# Variants of a minibinder against a bifunctional deaminase-reductase domain protein

Target, a bifunctional deaminase-reductase domain protein: MSFHAAVFIAVSLDGFIARPDGSIDWLTERGEQAGDTGYDEFMATVDTVVLGRNTYEKVLTFGFWPYDGKQVEVLSSTLPADTDERVIVHRTLDGLVETLNDRGAQRVYADGGRVVQTFLRAGLLNELTITTVPVLLGAGIPLFGELDRDIALTHNATRTLKAGFVQSDYSIPR

Starting minibinder: GETGLEVFQKLVRRMYAGESEEALEAFVEENRSVFSEKVKEKLLRFIRFYKKNGGKNRMMTRAMYTELTDLILKEDAERARQ

The predicted pose of the binder on its target:
Amino acid sequence: MSFHAAVFIAVSLDGFIARPDGSIDWLTERGEQAGDTGYDEFMATVDTVVLGRNTYEKVLTFGFWPYDGKQVEVLSSTLPADTDERVIVHRTLDGLVETLNDRGAQRVYADGGRVVQTFLRAGLLNELTITTVPVLLGAGIPLFGELDRDIALTHNATRTLKAGFVQSDYSIPR
Amino acid sequence: GETGLEVFQKLVRRMYAGESEEALEAFVEENRSVFSEKVKEKLLRFIRFYKKNGGKNRMMTRAMYTELTDLILKEDAERARQ
């Protein structure tokens, strides 16, 4: 039994999700004019969210829980298993995958650069929705890391959003 | 006293409770001592964006949360080192 894992993320034209210091001012100062990116519609299809420790800890600073109605799985070798009753902590990718399959997870949102790269390298990602922001950063935290081999994508659609944002959908064949 | 993060989290809860833009902006002004002018400006912009979009466009709302909490935490830490 297998789940369908999806990524929904914004990136600079030159491939970064954040500046080296983690700041995303380049996204927020431009994004007001971009309009609807389809994120809420995407999230409506998701039953499960997978986070890394850093993303989980960031969410805790918000003052609200953004995943009501979703199962939330955290991949971390360091967080205690009883950290938060709202999540399930997994020490290993294999344990996470086993749990997702046993629970019959259907659409999994892989959220955060580390989780995205981990799922990609393990052949677990099925689709990418990438919003390219019309900016070059020159340096930063890359969306994708090193790969042992090329991974071919199937292009499904591209659309222009407001303010020069371009969004493309891809499938990753098995 | 309260940290900037604690005040921000109160703001977010009041925003989710449906308080008016005017009430939220007044709350930011009442607590101006825990925020730099840079953070205050971004908070006001965040409130207006959230209200204008009716709580939709969560990709950008989440990006704004992330940016604000990063800045606020940094400034809280700087104040604590005094």
């Amino acid at each position: 039994m297998s789940f369908h894992a999806a990524v929904f993320i914004a990136v600079s034209l030159d491939g970064f999700i954040a500046r080296p210091d983690g700041s995303i001012d380049w996204l927020t100062e431009r994004g007001e004019q971009a309009g609807d990116t389809g994120y809420d519609e995407f999230m409506a299809t998701v039953d499960t969210v997978v986070l890394g420790r850093n993303t989980y800890e960031k969410v805790l600073t918000f003052g609200f829980w953004p995943y009501d109605g979703k199962q939330v799985e955290v991949l971390s070798s360091t967080l205690p298993a009883d950290t938060d009753e709202r999540v399930i902590v997994h020490r290993t990718l294999d344990g996470l995958v086993e749990t997702l399959n046993d629970r019959g997870a259907q659409r999994v949102y892989a959220d955060g650069g580390r989780v995205v790269q981990t799922f990609l390298r393990a052949g677990l990602l099925n689709e990418l929705t990438i919003t390219t922001v019309p900016v070059l950063l020159g340096a930063g935290i890359p969306l994708f890391g090193e790969l042992d081999r090329d991974i071919a994508l199937t292009h499904n659609a591209t659309r222009t959003l407001k303010a020069g944002f371009v969004q493309s959908d891809y499938s990753i064949p098995r | 006293g309260e940290t900037g993060l604690e005040v921000f989290q109160k703001l977010v809860r009041r925003m989710y409770a449906g308080e008016s833009e005017e009430a939220l902006e007044a709350f930011v002004e009442e607590n101006r001592s825990v925020f730099s002018e840079k953070v205050k400006e971004k908070l006001l912009r965040f409130i207006r964006f959230y209200k204008k979009n009716g709580g939709k466009n969560r990709m950008m709302t989440r990006a704004m949360y992330t940016e604000l909490t990063d800045l606020i935490l940094k400034e809280d830490a700087e104040r604590a080192r005094q």

All structures and changes in binding described here come from computation, not measurement.

## N57R+D70V

N57R+D70V is predicted to bind far worse than the starting design, which remains the reference. Binder N57, in the loop before helix 4, hydrogen-bonds to the backbone of target G35 and has a backbone hydrogen bond with target D40. Binder D70, on helix 4, forms a salt bridge with target K58. The variant cannot be placed reliably on the target, so its contacts are unknown. Arginine may fit the loop poorly, and valine cannot form a salt bridge, but the two effects cannot be separated.

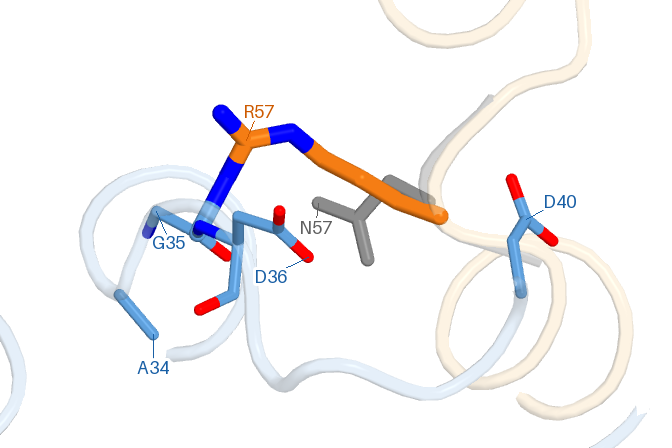
N57R near target G35, D36 and D40, with the old side chain in gray, the new one in orange and target residues in blue. Only one of the repeated predictions is pictured each time, with dashes for its possible hydrogen bonds; only those that persist from model to model count as bonds in the text.

## R58Y+A63T

The helix 4 pair R58Y+A63T is strongly disfavored by the calculation. Binder R58 lies against target Y39 and D40, with a backbone hydrogen bond to the latter. Tyrosine keeps the first contact but trades the second for target P66. At binder position 63, alanine touches target L27, whereas threonine also reaches target I24 and T28. Binder M60 meanwhile loses contact with target L27. The branched threonine may crowd this patch, although either swap could be responsible.

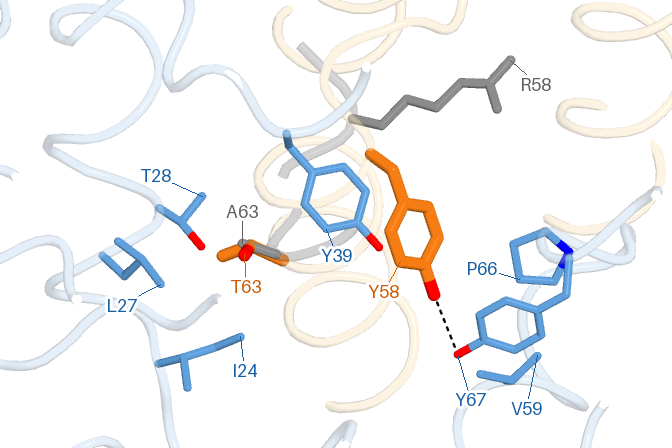
R58Y+A63T with target I24, L27, T28, Y39 and P66.

## L5P

With L5P, the modelled interaction gets much weaker. Binder L5, on helix 1, only grazes target T61, and proline makes no consistent contact. So small a loss hardly explains the result. More likely, proline, which lacks a backbone amide hydrogen, disturbs the helix that presents binder Q9, V12 and Y16 to the target.

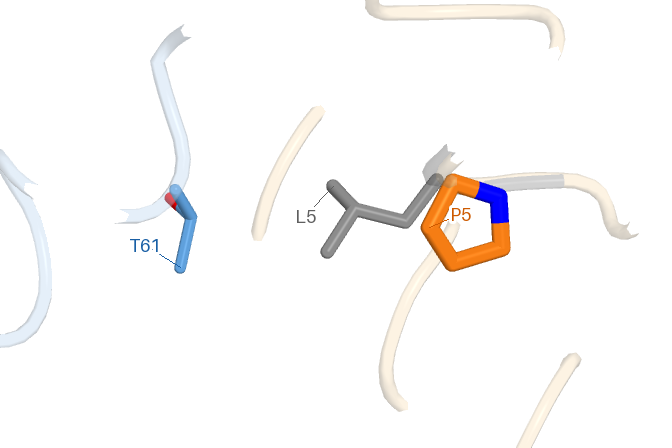
L5P beside target T61.

## V12T+T69S

Predicted affinity is higher for V12T+T69S, which becomes the reference. On binder helix 1, T12 keeps valine's contact with target F64 and adds a hydrogen bond to the backbone of target F62. On helix 4, S69 retains the hydrogen bond to target T61 but gives up threonine's packing there. Binder Q9 also gains packing on target T61 and a hydrogen bond to the backbone of target L60. Threonine offers a hydroxyl on a valine-like shape, which plausibly suits exposed backbone beside an aromatic ring, but neither swap can be credited alone.

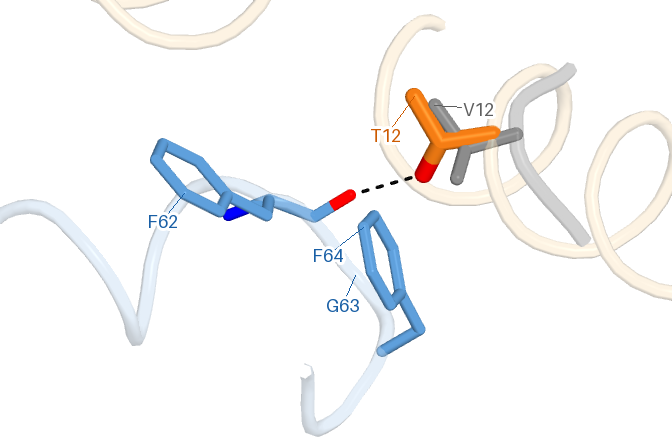
V12T with target F62, G63 and F64.

## S69D

S69D is expected to hurt binding, and serine is retained. Aspartate exchanges the hydrogen bond to target T61 for packing and a salt bridge with target K58. Binder R62 and Y65 gain hydrogen bonds to target Y67 and T61, respectively. However, binder Q9 loses its bonds to the backbone of target L60 and T61, and binder L5 loses touch with the latter. The new charge pair seems to come at the cost of anchoring helix 1.

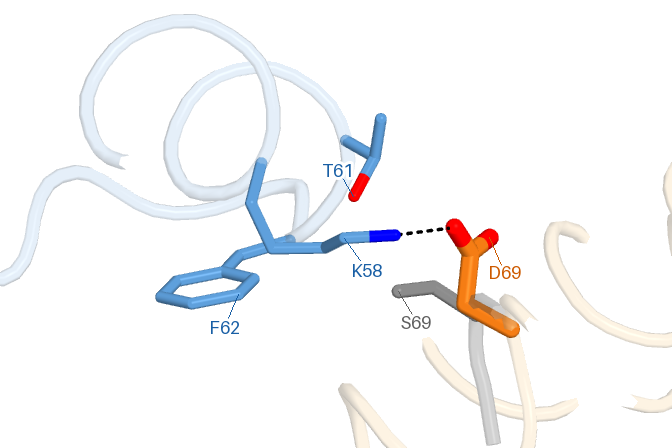
S69D with target K58, T61 and F62.

## D70E

D70E lowers predicted affinity sharply. In the reference, binder D70 only brushes target G22 and K58, and the variant yields no dependable bound structure. Glutamate keeps the charge and adds a methylene, so side-chain length may matter here, but such light contacts do not explain so large an effect.

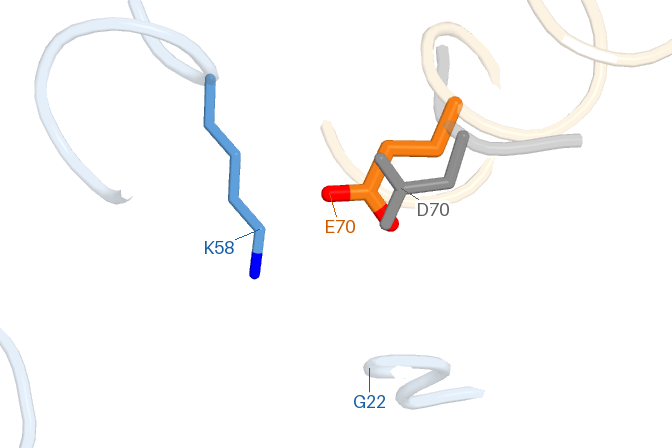
D70E near target G22 and K58.

## R58L

The R58L variant is predicted to bind much worse. Leucine still rests on target Y39 but loses both the packing and the backbone hydrogen bond with target D40. Farther away, binder L5 and Q9 lose packing on target T61, and Q9 loses its bond to target L60. New hydrogen bonds from binder R45 to target T28 and from binder Y65 to target T61 apparently do not compensate. A bulky, uncharged side chain may sit poorly beside the target's aspartate and shift how the binder docks.

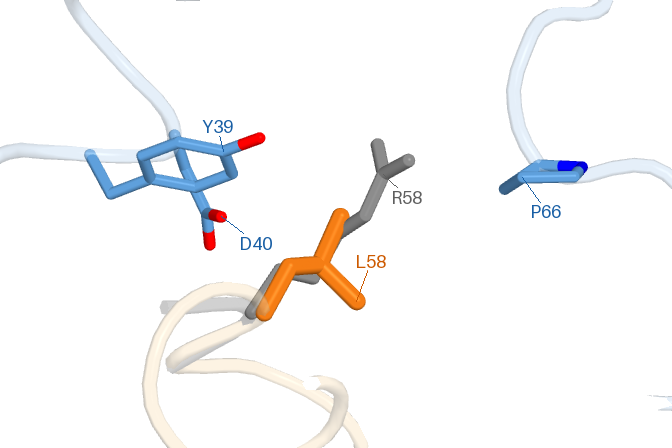
R58L with target Y39, D40 and P66.

## R13Y+R58Y

The calculation disfavors R13Y+R58Y. Binder position 13, on helix 1, has only marginal contact with target G63 as either residue. Binder Y58 merely skims target Y39 and D40 and lacks the backbone hydrogen bond, while binder M59 gains contact with target T131. The contacts point to a poor fit of the ring at position 58, though a contribution from R13Y cannot be excluded.

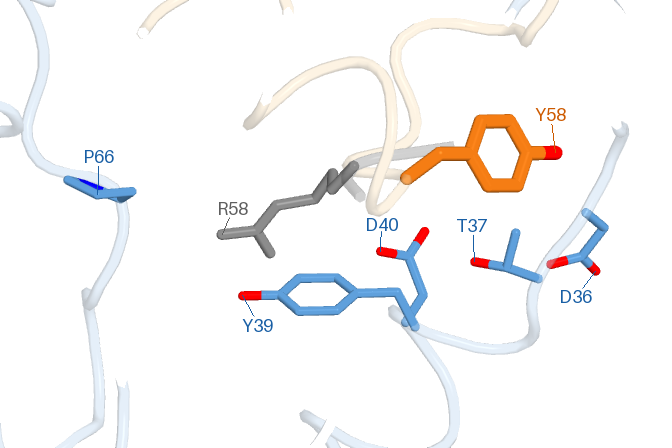
R58Y with target T37, Y39, D40 and P66.

## F8I

F8I weakens the modelled interaction. Binder F8, on helix 1, lightly touches target T61 and F62, whereas isoleucine has no lasting contact. Binder Q9 loses its hydrogen bond to target L60, while binder R45 gains one to the backbone of target T28. The ring may help position helix 1.

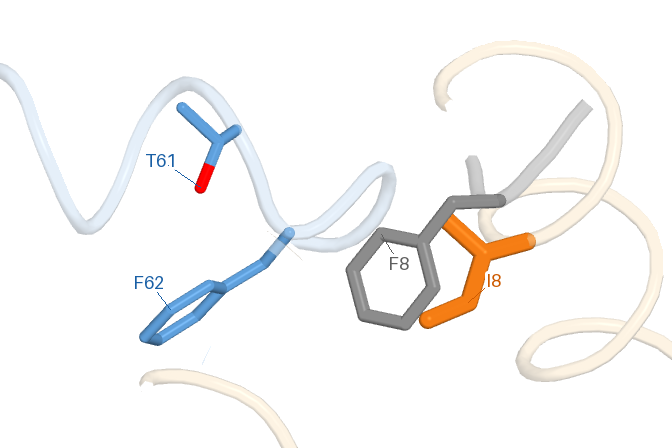
F8I near target T61 and F62.

## F49M+R58A

F49M+R58A leaves predicted affinity about the same, and the reference stands. On binder helix 3, M49 keeps phenylalanine's contact with target E32 and adds target G31. Binder A58 touches only target Y39, and binder M59 gains target T131. Binder N57 loses its backbone bond to target D40, and binder T12 its packing on target F64. Alanine may be easier to accommodate at position 58 than leucine or tyrosine, or F49M may offset a loss.

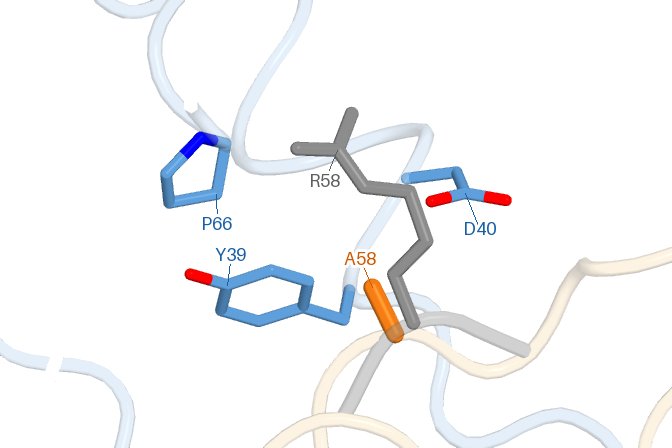
R58A with target Y39, D40 and P66.

## Q9S+R62D

Predicted affinity is far lower with Q9S+R62D. Serine, shorter than glutamine, loses the hydrogen bonds to the backbone of target L60 and T61. Binder R62, on helix 4, lies against target F62 and forms a salt bridge with target D111; aspartate does neither and may be repelled by D111. Binder T12 also loses its contacts with target F62 and F64. Either swap could account for the drop.

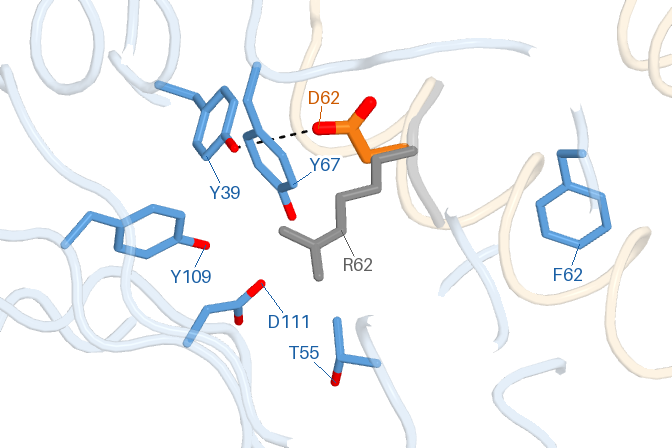
R62D with target Y39, F62 and D111.

## M60F

M60F is favored by the calculation and joins the reference. On binder helix 4, methionine contacts target L27, T28 and G31. Phenylalanine gives up T28 but adds target A34, T37 and F165. The larger, rigid ring probably fills this partly hydrophobic site more completely.

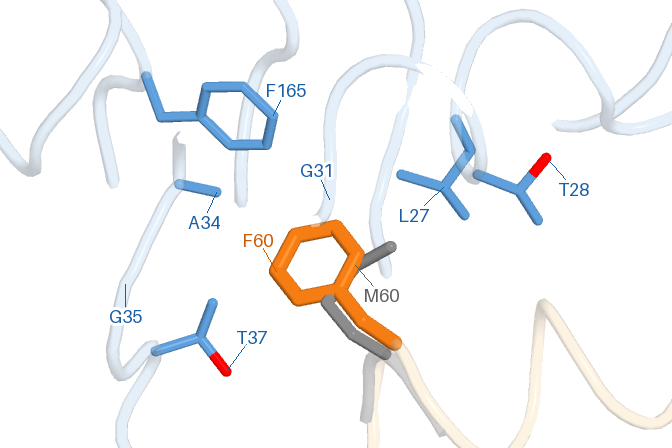
M60F among target L27, G31, A34, T37 and F165.

## Y16R

Y16R is expected to help and is carried forward. Both residues, on binder helix 1, rest against target F64, so the contacts do not explain the gain. A cation–π interaction between arginine and that ring is one possibility.

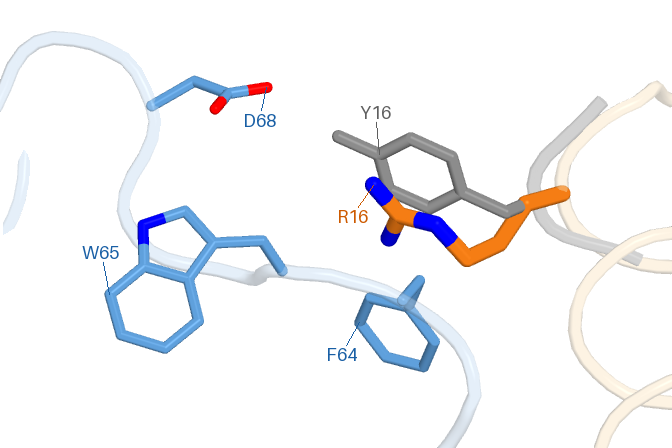
Y16R with target F64, W65 and D68.

## E67V

With E67V, the modelled interaction is essentially unchanged, and glutamate stays. Binder E67, on helix 4, contacts target D25 and T28 and hydrogen-bonds to the latter. Valine instead nestles against target I24 and T28, while binder R62 gains a hydrogen bond to target Y109. These gains may balance the lost bond.

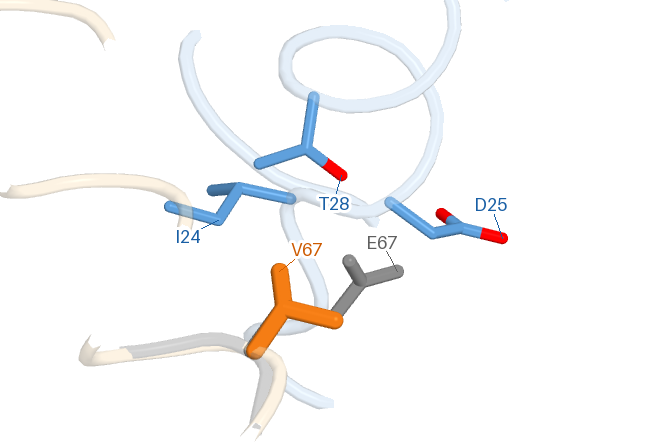
E67V with target I24, D25 and T28.

## R62M

R62M is predicted to bind about as well as the reference and is not adopted. Methionine loses the salt bridge with target D111 but keeps contact with target F62 and adds target P66. Packing by a long side chain can apparently substitute for the charge pair.

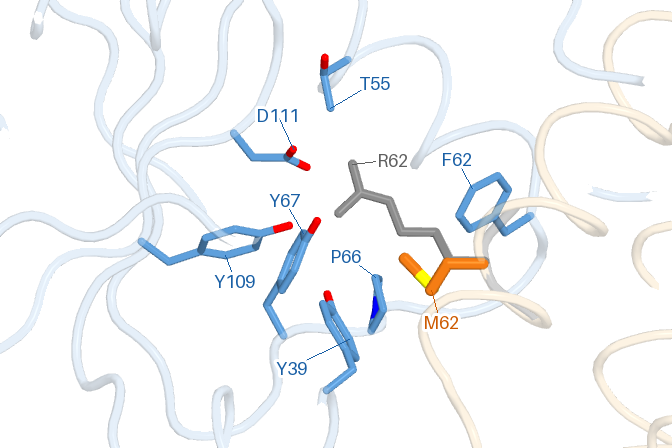
R62M with target F62, P66 and D111.

## V12T+Y16R+M60F+T69S

The best design carries these four swaps and is predicted to bind far better than the start.

Final minibinder: GETGLEVFQKLTRRMRAGESEEALEAFVEENRSVFSEKVKEKLLRFIRFYKKNGGKNRMFTRAMYTELSDLILKEDAERARQ

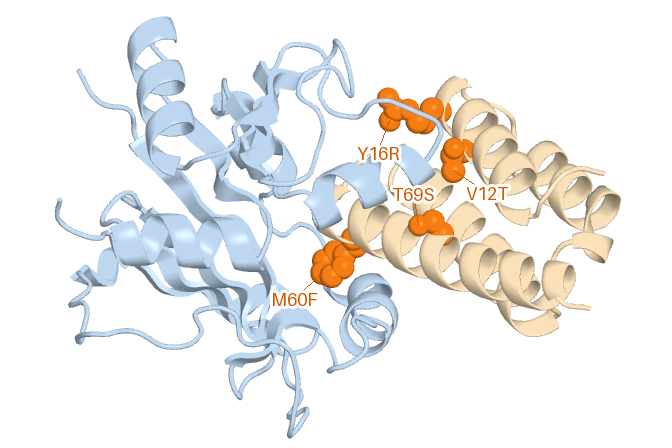
The final complex, with the target in pale blue, the binder in pale orange and the swapped side chains as orange spheres.

## What the predictions favor

On binder helix 4, the predictions favor an aromatic ring at position 60, reaching target F165, beside M59, which contacts target F8, A10, T37 and Y39. Binder position 62 accepts a long side chain, arginine or methionine, and position 67 accepts glutamate or valine. On helix 1, they favor Q9 and T12 as hydrogen-bond partners for the backbone of target L60 to F62, arginine at 16 against target F64, and retention of F8. A small hydroxyl side chain at binder position 69 suits target T61, and aspartate at 70 suits target K58.

The calculation disfavors proline at binder position 5, bulky uncharged residues at 58, aspartate at 69 and glutamate at 70. N57R, D70V, A63T, R13Y, Q9S and R62D also warrant caution, although each appears only in a disfavored pair.